User: The target is a HicB-like antitoxin domain protein from Pseudomonadota: MRYAIVIERAGNNFSGYVPDLPGCVATGATVEETETELLSAIQFHLEGLREDGVAAPAAESIVEYVFVPAQPCAPGDAPQAARP
The starting design is this nanobody: DVQLVESGGGLVNPGGSLRLSCAASGRTFSELYFGWFRQAPGKEREFVVAILRSGKTLDAVSLEGRFTISRDNAKNTVYLQINSLRPEDTAVYYCASLTKVSDYSFKTEETYDYWGQGTLVTVSS
How does it sit on the target?

Model: It lies along a helix of the target. Binder Ala50, Leu52, Leu58 and Phe106 surround target Phe44, while binder Tyr33, Arg53 and Ser54 bond to the acidic target pair Glu51 and Asp52. Numbering is sequential along each chain, not by an antibody scheme. All structures and outcomes here are computed, with no experiment behind them.

User: What does Arg53Thr do in the binder's CDR2?

Model: It is predicted to diminish binding sharply. Arg53 hydrogen-bonds to target Glu51 and forms a salt bridge with Asp52. Short, neutral threonine probably cannot serve that acidic pair, and the complex has no reliable placement.

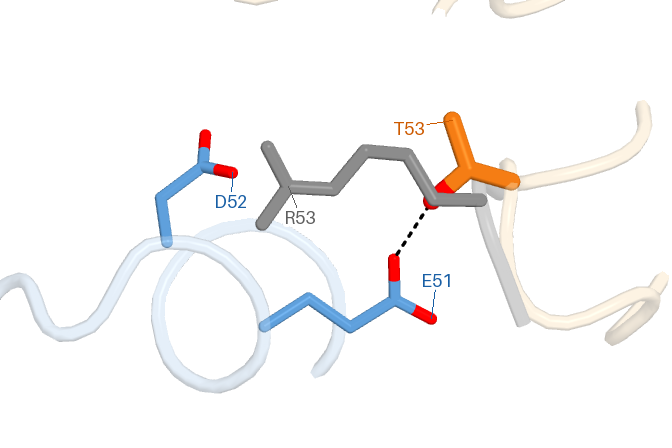
Arg53Thr near target Glu51 and Asp52, with the old side chain gray, the new one orange and target residues blue. Throughout, dashed lines are the polar contacts of just the one model drawn; the discussion ignores those that don't recur across predictions.

User: And Leu52Arg, next door?

Model: The predicted effect is strongly negative. Leu52 rests against target Phe44, Glu47, Gly48 and Glu51; with arginine, the binding geometry becomes uncertain. Despite the nearby acids, this spot seems to suit a nonpolar side chain.

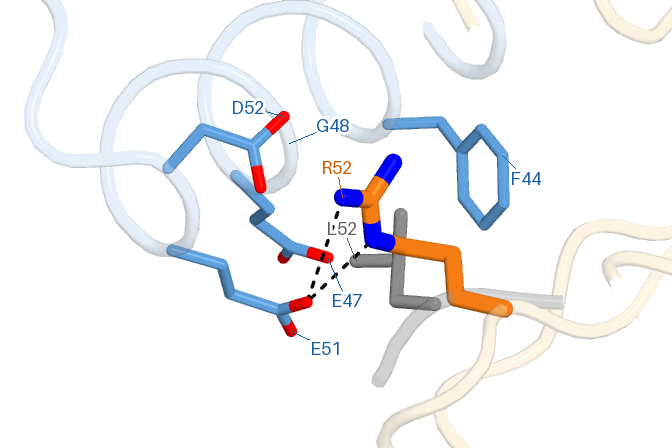
Leu52Arg with target Phe44, Glu47, Gly48, Glu51 and Asp52.

User: What about Ser54Tyr, Ser102Leu and Phe106Arg together?

Model: That design is inferior by the score. Originally, Ser54 hydrogen-bonds to target Glu51, Ser102 grazes His45 and Phe106 leans on Phe44. No dependable arrangement emerges afterward. Losing a hydroxyl bond or an aromatic contact could matter, but the causes are inseparable.

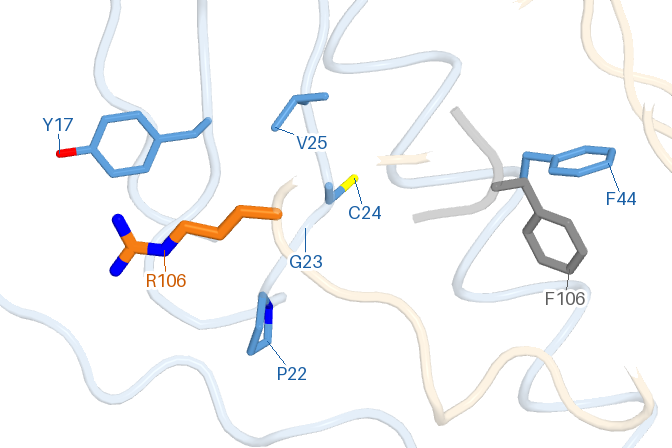
Phe106Arg, laid onto the earlier design's pose, near target Gly23, Val25 and Phe44.

User: How does Arg53Tyr fare?

Model: Predicted binding falls steeply, and the nanobody finds no settled position. Tyrosine is larger than threonine but also uncharged, suggesting that bulk cannot substitute for arginine's flexible, positive reach toward target Glu51 and Asp52.

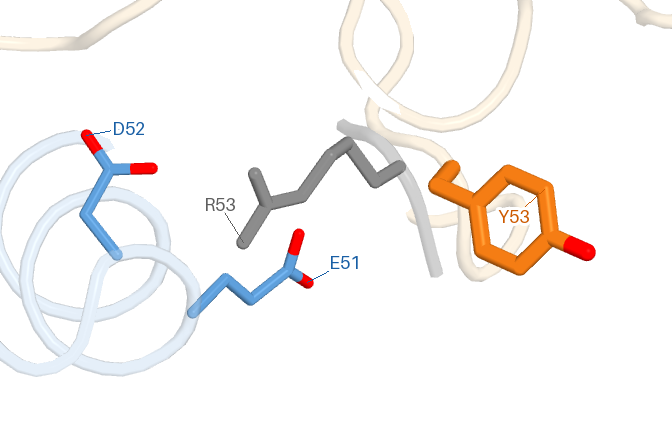
Arg53Tyr, laid onto the earlier design's pose, beside target Glu51 and Asp52.

User: Suppose CDR3 takes Val101Arg, Ser102Ile and Phe106Trp.

Model: The design is far inferior by the score. Val101 normally nestles against target Gly48, Leu49 and Asp52, with Ser102 near His45 and Phe106 on Phe44. All three replacements add bulk and may crowd the helix, though the modelled complex is too uncertain to tell.

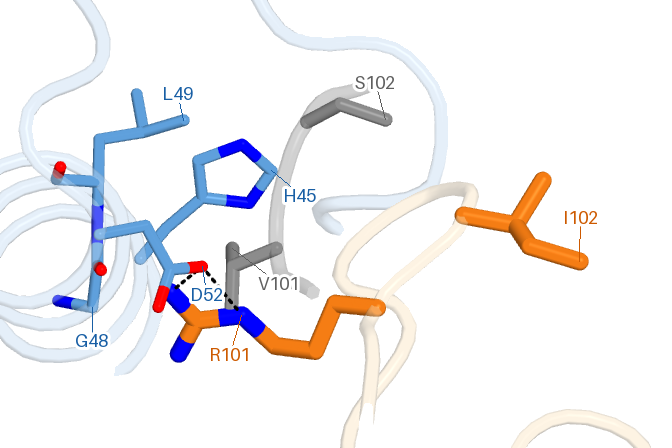
Val101Arg and Ser102Ile near target His45, Gly48, Leu49 and Asp52.

User: What comes of Tyr33Glu, Arg53Ser and Ser54Leu?

Model: They are predicted to diminish binding greatly. The original residues hydrogen-bond to target Gly48, Glu51 and Asp52, and no trustworthy pose remains without them. Removing a positive charge while adding a negative one plausibly repels this acidic patch.

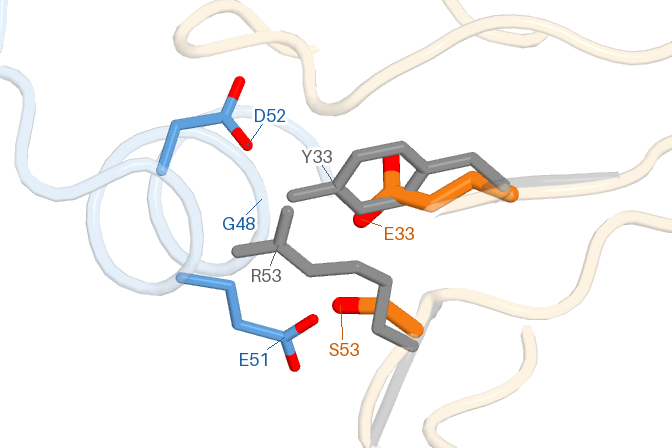
Tyr33Glu and Arg53Ser, laid onto the earlier design's pose, by target Gly48, Glu51 and Asp52.

User: And Tyr33Arg alone, in CDR1?

Model: This is predicted to boost binding greatly. Tyrosine hydrogen-bonds to target Asp52 and the Gly48 backbone. Arginine keeps the backbone bond and forms salt bridges with both Glu51 and Asp52, so charge complementarity is the likely reason.

Binder Ser54 also gains a bond to target Glu47, and binder Lys56 reaches target Gln43. The losses include binder Arg53's salt bridge and binder Ser105's bond to target Gly23. This design becomes the template.

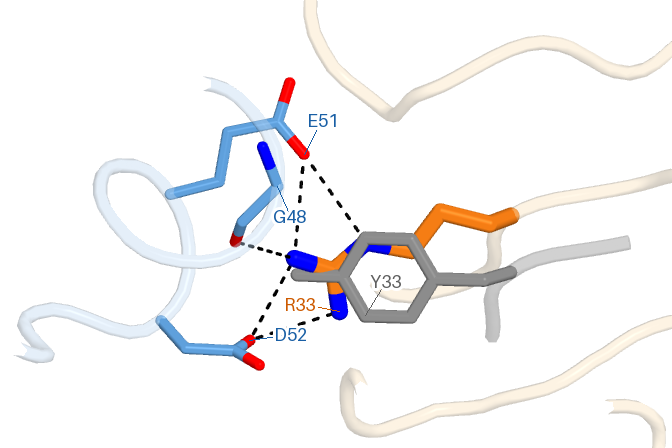
Tyr33Arg facing target Gly48, Glu51 and Asp52.

User: What if that template receives Leu52Ile, Val101Ile and Ser102Tyr?

Model: The predicted effect is heavily negative. In the template, Leu52 and Val101 flank target Gly48, and Ser102 skims His45. The variant cannot be placed with confidence. The isoleucines preserve nonpolar character, so shape may matter, or the bulky tyrosine may be responsible.

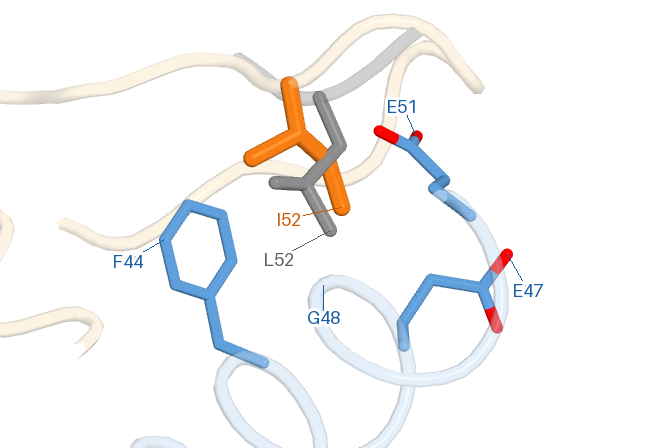
Leu52Ile beside target Phe44, Glu47, Gly48 and Glu51.

User: How about Lys100Leu, Ser102Val and Asp103Arg?

Model: By the score, this design is much inferior. Lys100 and Ser102 only brush the target, while Asp103 makes a backbone-to-backbone hydrogen bond with target Gly23. None of the new residues holds a lasting contact, and binder Val101 leaves target Leu49. The loop probably shifts, and a restored salt bridge from binder Arg53 does not compensate.

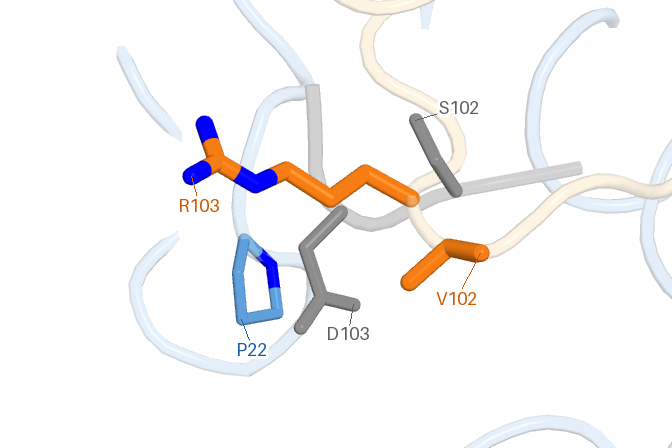
Asp103Arg and Ser102Val with target Pro22.

User: What happens with Lys107Ile and Thr111Gly in CDR3?

Model: The pair is predicted to boost binding. In this template, Lys107 only grazes target Val25 and Glu37, whereas isoleucine settles against Val25, a natural nonpolar partner. Binder Val61 also meets target Glu33. Position 111 has no persistent contact either way, but an indirect role is possible. Both replacements join the template.

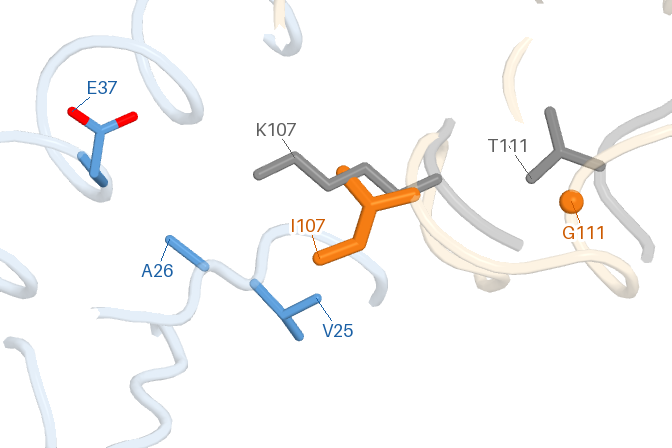
Lys107Ile and Thr111Gly, with target Val25, Ala26 and Glu37.

User: And Leu58Arg, Leu98Arg and Asp103Gly?

Model: The predicted effect is positive. Leu58 lies against target Ser40 and Phe44; arginine keeps Phe44, touches Ala41 and hydrogen-bonds to the Val25 backbone. Its long chain can supply both packing and a polar tip. With glycine at 103, the backbone bond moves from target Gly23 to Pro22. Position 98 stays out of contact.

Binder Arg53 regains its salt bridge to target Asp52, while binder Val101 loses its bond there. No single replacement can take the credit, and all three enter the template.

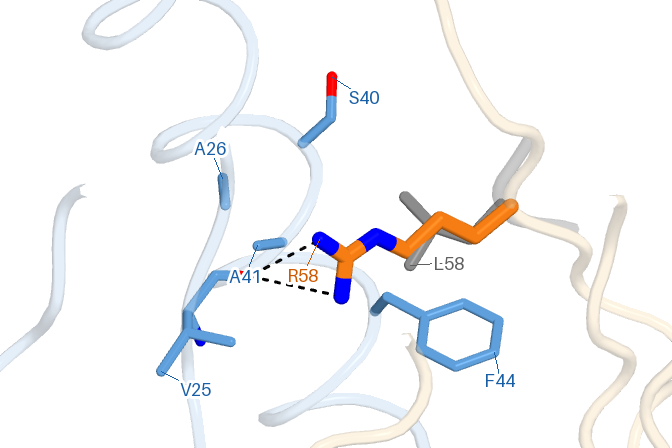
Leu58Arg among target Val25, Ala26, Ser40, Ala41 and Phe44.

User: What do Arg33His and Lys56Leu do?

Model: They are predicted to diminish binding substantially. Histidine, shorter and mostly neutral, makes a hydrogen bond to target Asp52 in place of arginine's salt bridges and Gly48 bond. Leu56 retains target Phe44 and Glu47 but misses Gln43. Weaker charge pairing is a likely cause, and both replacements remove positive charge.

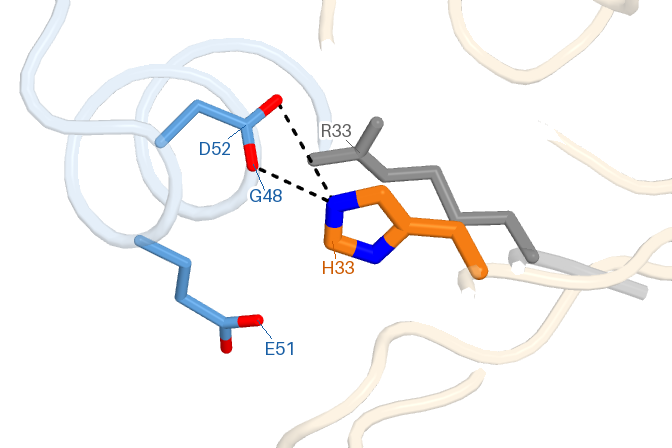
Arg33His near target Gly48, Glu51 and Asp52.

User: What about Val101Met, Ser102Ile and Ile107Gln?

Model: The result is far inferior by the score. Met101 keeps valine's contacts and adds a backbone bond to target Asp52, while Ile102 reaches target Val54. Gln107 bonds to the target Val25 backbone but gives up Ala26. Meanwhile, binder Arg58 switches from that backbone to target Glu37, and binder Gly103 releases target Pro22. With gains and losses mixed, the contacts do not explain so large a drop.

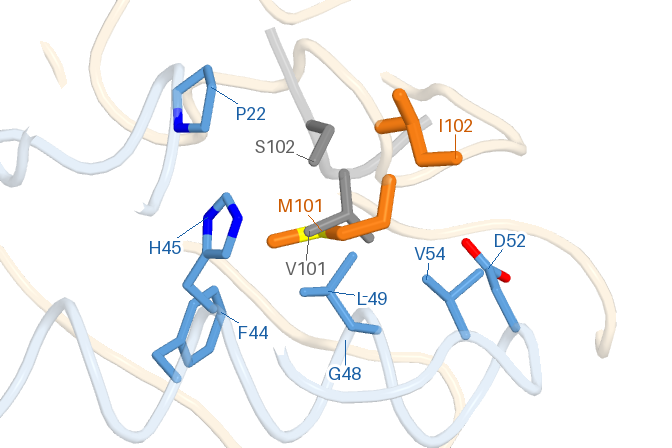
Val101Met and Ser102Ile near target His45, Gly48, Leu49, Asp52 and Val54.

User: And Arg33Gln, Ile51Met and Arg53Lys?

Model: Here the predicted effect is strongly negative. Gln33 offers just a hydrogen bond to target Glu51, without arginine's salt bridges. Lys53 preserves the salt bridge to target Asp52 but loses the bond to Glu51's backbone. Met51 drops isoleucine's faint touch on target Phe44. The thinner network around the acidic pair probably matters, though no replacement is isolated.

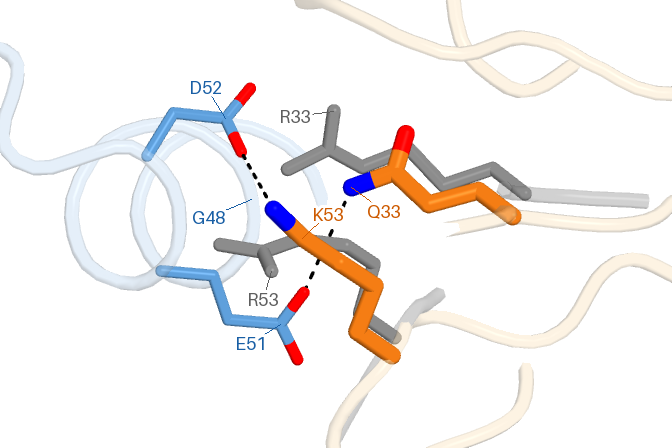
Arg53Lys and Arg33Gln by target Gly48, Glu51 and Asp52.

User: What does Phe106Ile do by itself?

Model: It is predicted to diminish binding severely. Both side chains touch target Phe44, yet with isoleucine, binder Ser54, Lys56 and Ile107 lose target Glu47, Gln43 and Ala26, respectively. The flat aromatic ring may seat the nanobody in a way a branched chain cannot.

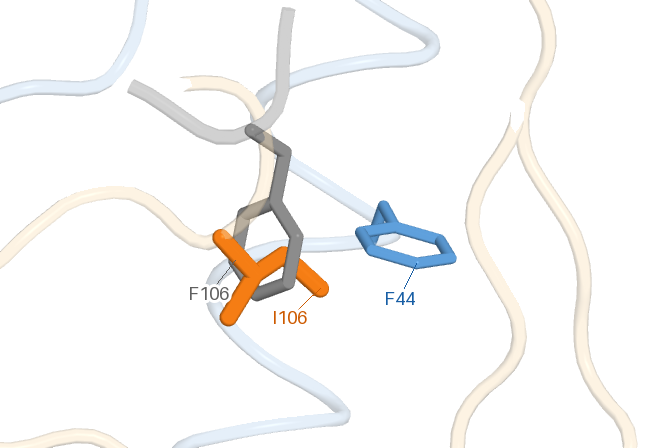
Phe106Ile against target Phe44.

User: How does Thr57Glu in CDR2 compare?

Model: The predicted effect is about neutral. Either residue scarcely reaches target Phe44, so the added charge probably sits too far out to matter. The template keeps threonine.

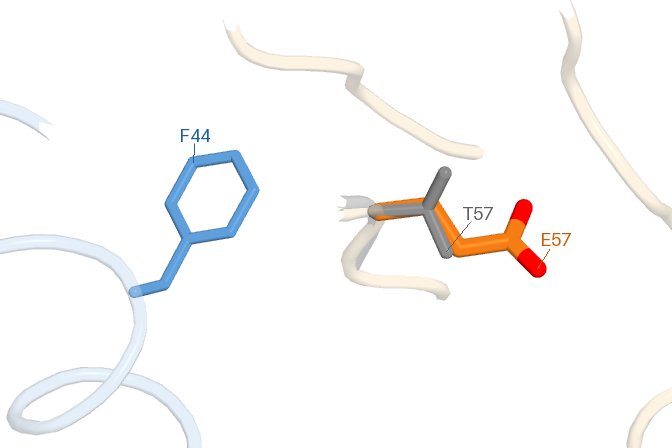
Thr57Glu near target Phe44.

User: Which design is best overall?

Model: It is the template carrying Tyr33Arg, Leu58Arg, Leu98Arg, Asp103Gly, Lys107Ile and Thr111Gly. It is far superior to the start by the score, with a confidently predicted interface.
Its sequence is: DVQLVESGGGLVNPGGSLRLSCAASGRTFSELRFGWFRQAPGKEREFVVAILRSGKTRDAVSLEGRFTISRDNAKNTVYLQINSLRPEDTAVYYCASRTKVSGYSFITEEGYDYWGQGTLVTVSS

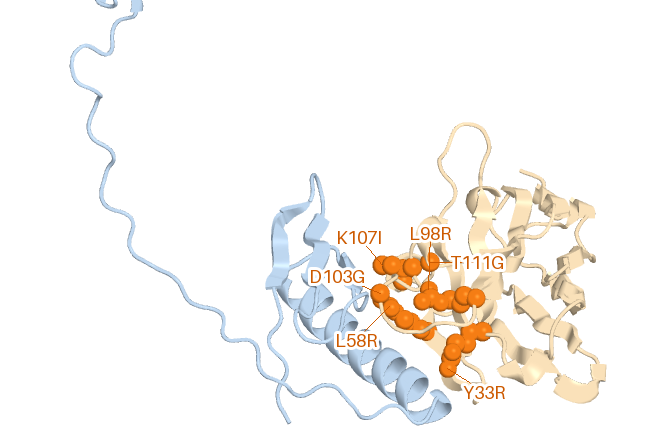
The whole final complex, with the target pale blue, the binder pale orange and side chains that differ from the start as orange spheres.

User: So what does this target want from a binder?

Model: The predictions favor arginines at binder positions 33 and 53, facing target Glu51 and Asp52, with Ser54 hydrogen-bonding alongside. Around target Phe44 and Gly48, they favor nonpolar side chains: leucine at 52, phenylalanine at 106 and, less certainly, valine at 101. Binder Arg58, Gly103 and Ile107 appear to suit the target stretch from Pro22 to Ala26, though each arrives with other replacements.

They disfavor neutral residues at binder position 53, arginine at 52 and isoleucine at 106. Designs that remove the positive charge at 33 or enlarge Ser102 also fare poorly, always in combination with other changes, so those are softer cautions.